Designing a minibinder for ribosomal RNA small subunit methyltransferase E

How can a small helical protein grip a surface that mixes greasy side chains with charged ones and exposed backbone? It has to cover the nonpolar patches without depriving nearby polar groups of hydrogen bonds. That is the problem posed by this site on ribosomal RNA small subunit methyltransferase E from Bacteroidota. All structures and outcomes here are model predictions, and experiments might show something different.

Target sequence: MFLFYAPDITENVYTLPETESRHCIKALRLKCGDQILLTDGKGNLFDACIIDDTISHCSLKIVKRQYVGNNFPYHLHMAVAPTKNSDRYEWFAEKAVEIGISEITALICKNSEKTHLKSKRLERVFIAALKQSLRCVLPTFNPETSFTHLVKTAKETQKFIAYCGEEENLLPLLQHICQRNTDTLVLIGPEGDFTPQEISLAKECGFIPVSLGKSRLRTETAALVACNTVHFVNQ

Starting binder: DEEEERRAERIEELLQELARMIEEGRPWAEALAKWQEINREVQAGSPEVFRKFQDFLYAGARAIDELYERQQ

A model of the two together, with the target as the first chain:
């Protein structure tokens, strides 16, 4: 079963763009009468039948439309500091879509790396992961957003800031205090961690300090662990 | 004002309830739900309400964490 991305479906006949058409007909060797799936990335799943198998412009008849949304009833937002290499951030993004995520923000902290994250490249990463995982909702990506702006404007009901606790100040584990079925924001800092001033400001804005465990984790690893932990609490 | 005072009184009552639940050894999930109710009330209040209760909120989070460990 193959899922294709079709953000602009408006009628009951849809023609794949040339690149997707060649993939469908030539690479996958599908032909008239064969069925495929489409998603608009907005929560809709379409059952379609091939009615023209011309390699350059495969046409499909839409035979069923249904809204499936996400398979989780809460909004999960990860605000994650840029990594030294953008490939590590893209790895996180890819895996987060597979696990399930609603929103990703590139969080600019005092100690953040200066790596620029390109929204169009991340969108391609999201689309590829969405198709591989048979998901129907693309996450929202927010480009570089200052720490101060994010914490002062965050609207999620449940907000956490994850960092390594001092030996004298053991932080509660995320999985032990995370509420089920609740819109959630988790902040993940750069390799140099959050500053005491950043932590203090987040606390004033309603963020709860948490630990992700005793192991020191790279930023992209911590982000994925936090993302997965929220889903496990909800199972 | 009166609304903020009523919220503070409600938070104090919830904190007392949480303390009793932990002392009685109630299941971790039930105590967590109570703590999360407290967290929602604190966050819905003014910055002044938050400052008044933030230390209790964090102490509660640590107590929930410890309760989980005891019940394993």

The binder has 72 residues, so every higher residue number belongs to the target. Each round mutates the incumbent, the best binder so far, and is judged against it.

Round 1. Q: Tyr58, on the binder's third helix, lies against the target's Lys203, Ile208 and Pro209. What does Tyr58→Phe do? A: It comes out ahead in the prediction and becomes the incumbent. The ring keeps the same partners, and the binder's Gln43 gains a hydrogen bond to Lys159. The hydroxyl seems dispensable, though these contacts do not clearly explain the gain.

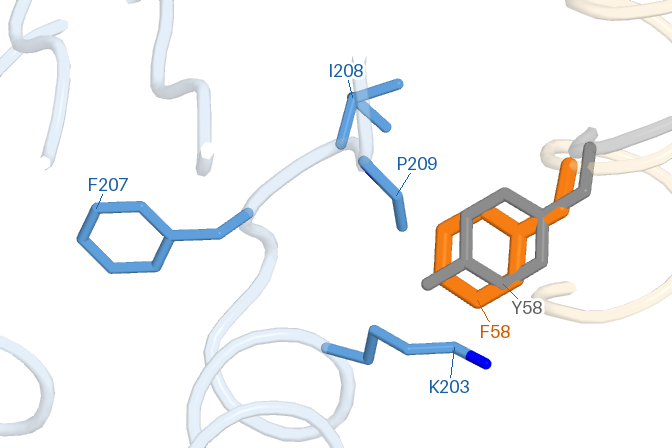
Tyr58→Phe beside Lys203, Ile208 and Pro209, with the old side chain gray, the new one orange and target residues blue. In every panel, a dashed line is a polar contact in that particular model; a bond that most other predictions lack is treated as absent in the text.

Round 2. Q: Gln36, on the second helix, hydrogen-bonds to the Ile177 backbone and touches Gln179, while Leu57, on the third, meets Ile208. What follows from Gln36→Ile with Leu57→Ala? A: The pair falls far behind in the prediction, with no reliable binding pose. Isoleucine's side chain cannot make that bond and alanine has less reach, so either could be responsible.

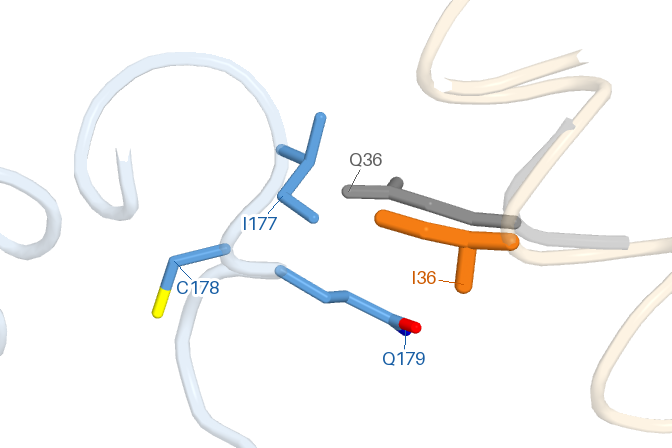
Gln36→Ile, overlaid on the incumbent's pose, near Ile177, Cys178 and Gln179.

Round 3. Q: On the third helix, Ile64 rests on Ile177, and Asp65 touches Pro172 and hydrogen-bonds to His176 and the Leu173 backbone. How do Ile64→Val and Asp65→Lys fare? A: By the model, this variant is far less likely to bind, and its placement is uncertain. Shorter packing or lost carboxylate bonds could be the cause.

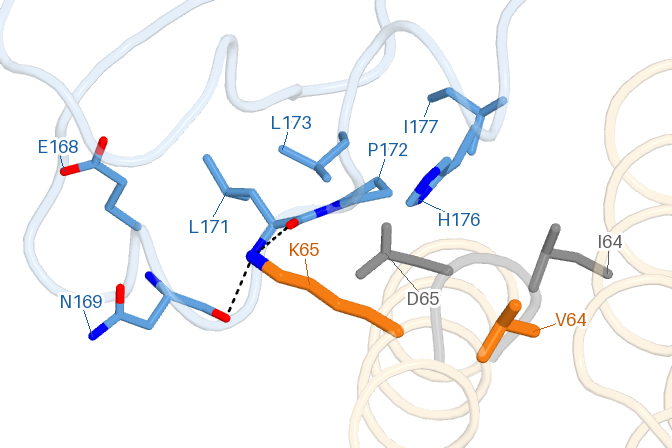
Asp65→Lys and Ile64→Val near Pro172, Leu173, His176 and Ile177.

Round 4. Q: What about Gln36→Arg alone, replacing the amide that bonds to the Ile177 backbone? A: The prediction puts it far behind, without a trustworthy pose. Arginine can donate hydrogen bonds too, so this spot probably depends on glutamine's length or neutrality.

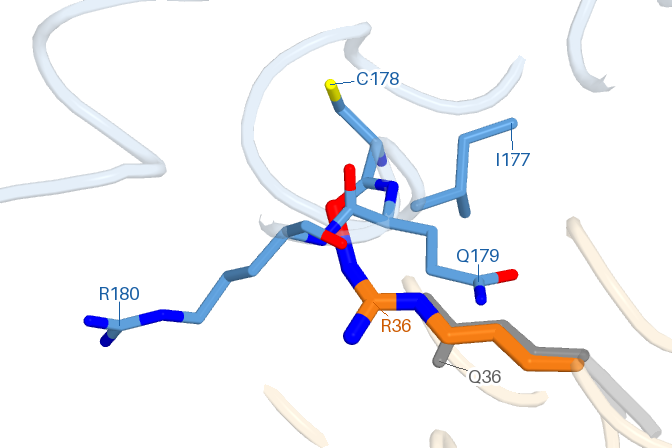
Gln36→Arg near Ile177, Cys178, Gln179 and Arg180.

Round 5. Q: What happens when Gln36→Ile, at that same backbone contact, joins Phe58→Gln, at the ring covering Lys203, Ile208 and Pro209? A: Binding becomes much less likely by the model, which cannot place the binder with confidence. A hydrogen bond and aromatic packing are presumably both lost, and their effects cannot be separated.

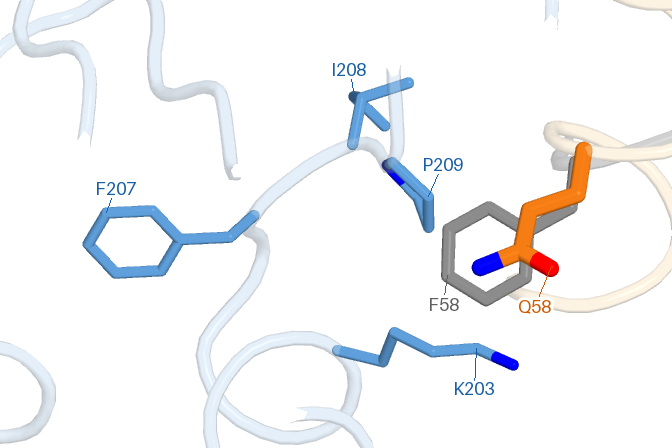
Phe58→Gln, overlaid on the incumbent's pose, near Lys203, Ile208 and Pro209.

Round 6. Q: Along the third helix, Gln54 grazes Lys203 and Arg62 leans on Leu170. Where do Gln54→Ser and Arg62→Leu lead? A: They come out far ahead in the prediction, and both are carried forward. Ser54 sits against Lys203, and Leu62 covers Leu170, Leu171 and Pro172. Elsewhere on the binder, Asp55 forms a salt bridge with Lys203, Arg51 reaches Glu204, Phe50 trades Lys203 for Cys205, and Phe58 leaves Lys203 and Ile208. Leucine plausibly suits the greasy patch, while serine may make room for the salt bridge, but neither is tested alone.

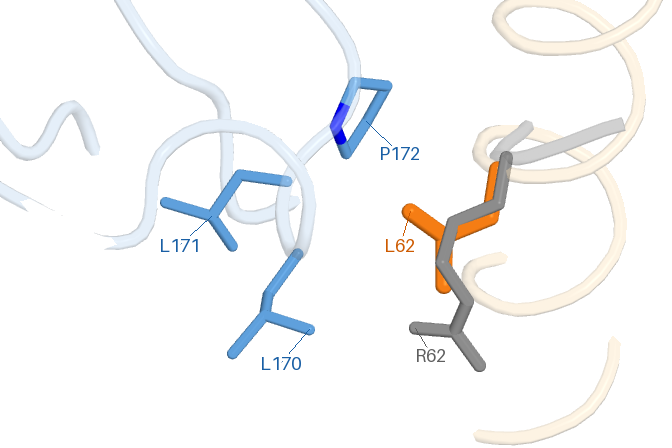
Arg62→Leu beside Leu170, Leu171 and Pro172.

Round 7. Q: Leu57 touches Ile208, and Leu62 spans Leu170 to Pro172. What comes of Leu57→Glu with Leu62→Met? A: The variant lands far behind in the prediction, and no dependable pose emerges. A charge against Ile208 looks costly, although the more flexible methionine may contribute.

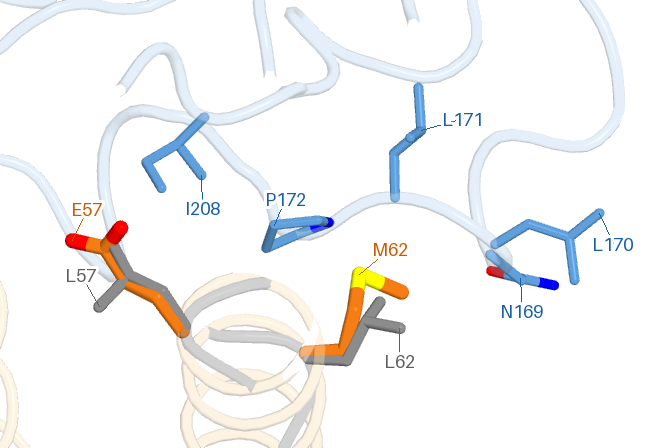
Leu62→Met and Leu57→Glu, overlaid on the incumbent's pose, near Leu170, Leu171, Pro172 and Ile208.

Round 8. Q: On the second helix, Trp28 lies against His176, and Asn39 only brushes Thr157 and Gln158. How does the binder respond to Trp28→Thr and Asn39→Ser? A: It is far less likely to bind, by the model, and its position is unresolved. Losing the broad ring over His176 is a plausible cause, but the change at 39 cannot be excluded.

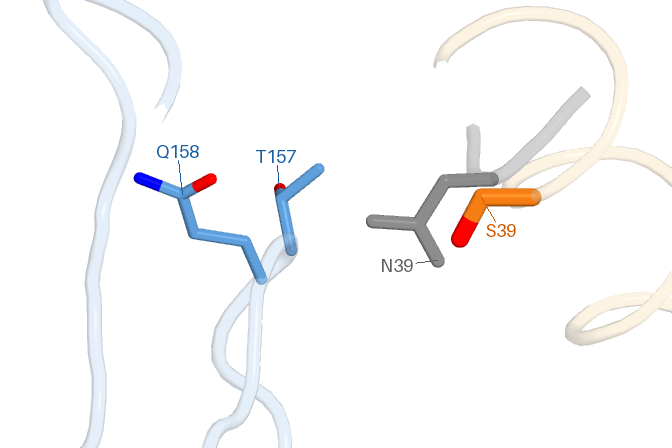
Asn39→Ser near Thr157 and Gln158.

Round 9. Q: Phe58 now contacts Leu171, Pro172 and Pro209, and Ile64 still meets Ile177. What is the effect of Phe58→Trp with Ile64→Lys? A: This combination trails far behind in the prediction, with no convincing pose. The larger ring may crowd its neighbors, or lysine may bring a charge into nonpolar packing.

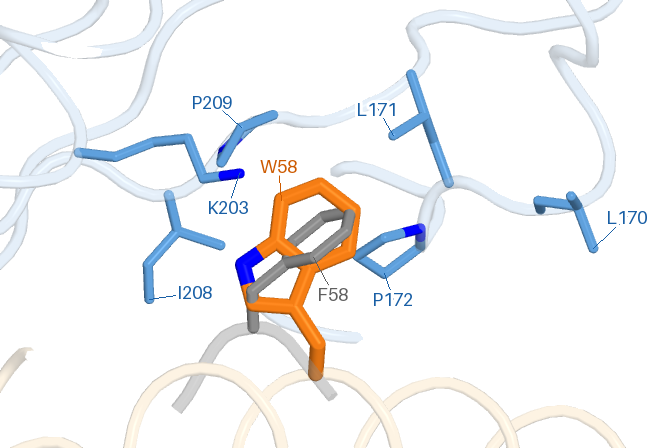
Phe58→Trp among Leu171, Pro172, Lys203 and Pro209.

Round 10. Q: Leu32, on the second helix, touches Ile177, and Phe50, on the third, covers Cys205 and Gly206. What do Leu32→Arg and Phe50→Ile bring? A: The model finds the result more likely to bind, making it the incumbent. Arg32 only skims Gln175, His176 and Ile177, while Ile50 keeps Cys205. The binder's Arg40 now lies along Gln179, and Phe58 regains Lys203. These shifts may help, but neither mutation can be credited alone.

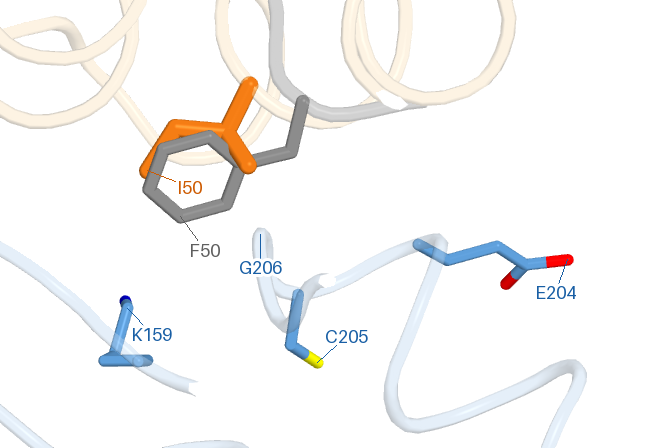
Phe50→Ile near Glu204, Cys205 and Gly206.

Round 11. Q: Gln43, on the second helix, touches Thr157 and bonds to Lys159 and the Gly206 backbone, and Asp65 bonds to His176 and the Leu173 backbone. How do Gln43→Ser and Asp65→Arg compare? A: They come out about level in the prediction, so the incumbent stays. Ser43 bonds only to the Thr157 backbone. Arg65 forms a salt bridge with Glu168, bonds to the backbone of Glu168 and Leu171, and lies along Pro172, Leu173 and His176, while the binder's Arg32 settles against His176. New contacts may offset lost ones, and positive charge at 65 is evidently not enough to explain round 3.

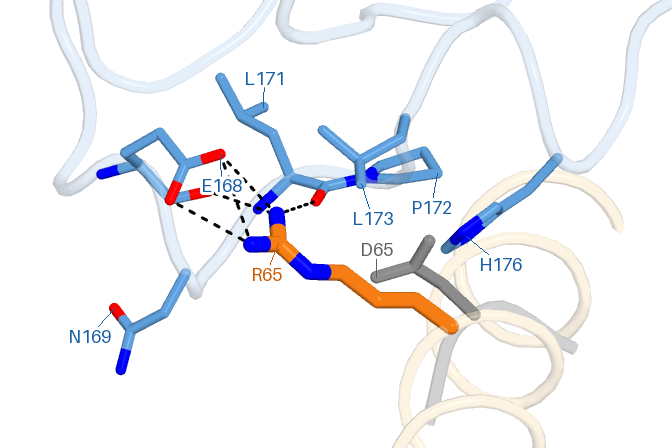
Asp65→Arg near Glu168, Leu171, Pro172, Leu173 and His176.

Round 12. Q: With Phe58 touching Leu171, Pro172, Lys203 and Pro209, what does the reversal Phe58→Tyr do? A: By the model, binding is about equally likely, and phenylalanine stays. Tyrosine retains only Lys203 and Pro209. The preference seen in round 1 apparently depends on the surrounding residues.

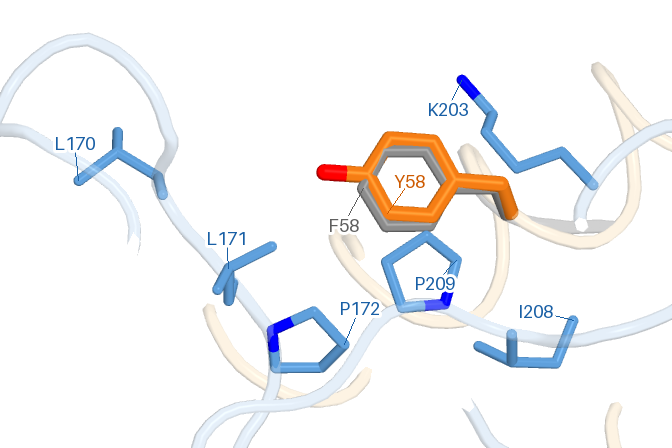
Phe58→Tyr among Leu171, Pro172, Lys203 and Pro209.

Round 13. Q: Arg40, on the second helix, hydrogen-bonds to Gln179, and Ile50 rests on Cys205. What results from Arg40→Tyr with Ile50→Asn? A: The pair comes out behind in the prediction. Tyr40 meets Thr157 instead of Gln179, and Asn50 makes only glancing contact with Glu204, Cys205 and Gly206. The lost bond, the looser packing or both probably account for it.

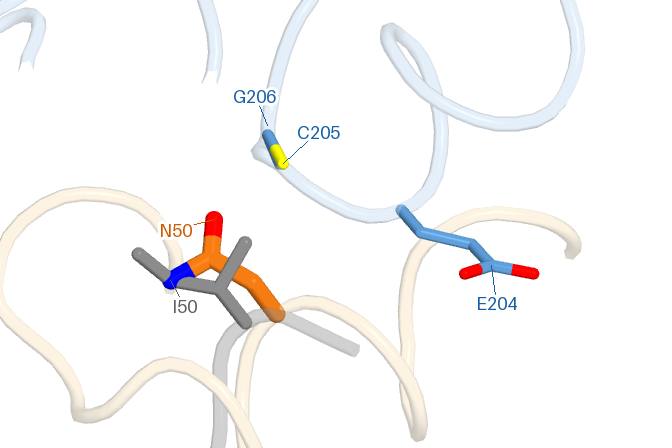
Ile50→Asn near Glu204, Cys205 and Gly206.

Round 14. Q: Trp35, on the second helix, spans Ile177 and Ile208, and Arg51, on the third, touches Glu204. What about Trp35→Met with Arg51→Phe? A: The model rates this much less likely to bind and finds no secure pose. Methionine may be too slender to cover both isoleucines, and phenylalanine removes a positive charge beside a glutamate.

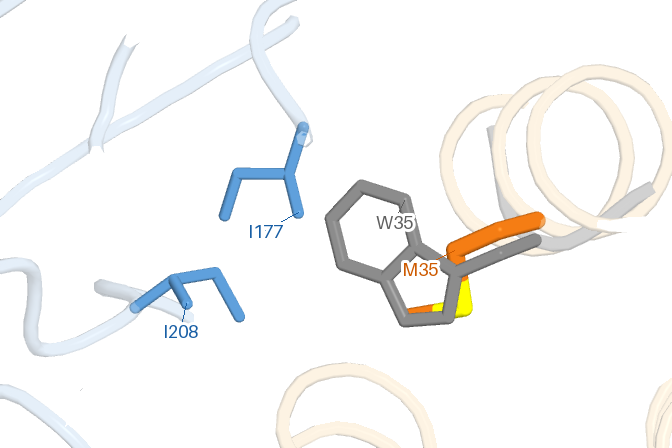
Trp35→Met, overlaid on the incumbent's pose, near Ile177 and Ile208.

Round 15. Q: Asn39 sits at the fringe of Thr157 and Gln158, and Phe58 contacts Leu171, Pro172, Lys203 and Pro209. How do Asn39→Leu and Phe58→Tyr fare together? A: They come out far behind in the prediction. Leu39 remains barely in contact, while Tyr58 bonds to the Leu170 backbone and touches both prolines. The binder's Gln36 loses a bond to the Cys178 backbone, Arg40 its packing on Gln179, and Gln43 its contact with Thr157. Since tyrosine alone makes little difference, Leu39 is the likelier cause, perhaps by unsettling those polar neighbors.

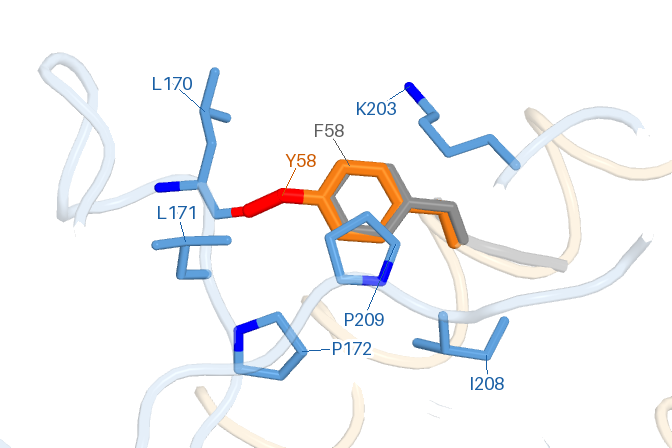
Phe58→Tyr near Leu170, Pro172 and Pro209.

The best design overall comes from round 10 and carries Leu32→Arg, Phe50→Ile, Gln54→Ser, Tyr58→Phe and Arg62→Leu. It stands far ahead of the start in the prediction, with a confidently modelled interface.

Final binder: DEEEERRAERIEELLQELARMIEEGRPWAEARAKWQEINREVQAGSPEVIRKFSDFLFAGALAIDELYERQQ

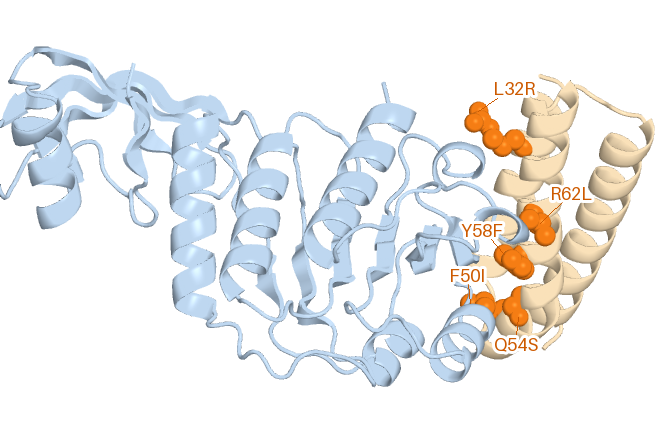
The final complex, with the target pale blue, the binder pale orange and side chains that differ from the start as orange spheres.

What does this target want from a binder? The predictions favor a nonpolar center, with the binder's Trp35, Leu57, Ala61 and Ile64 covering the target's Ile177 and Ile208. Around it they favor Trp28 and Tyr68 against His176, phenylalanine or tyrosine at 58 by Pro209, leucine at 62 by Leu170 together with serine at 54, and a hydrophobic residue at 50 by Cys205.

At the polar rim they favor Gln36 bonding to the target's backbone, Arg40 by Gln179 and Arg51 by Glu204. Positions 43 and 65 also supply hydrogen bonds, with glutamine and aspartate matched by serine and arginine as a pair. The predictions argue against replacing Gln36, putting leucine at 39, shrinking the tryptophans or placing charges at 57 and 64, although only the warning about Gln36 rests on a mutation tested alone.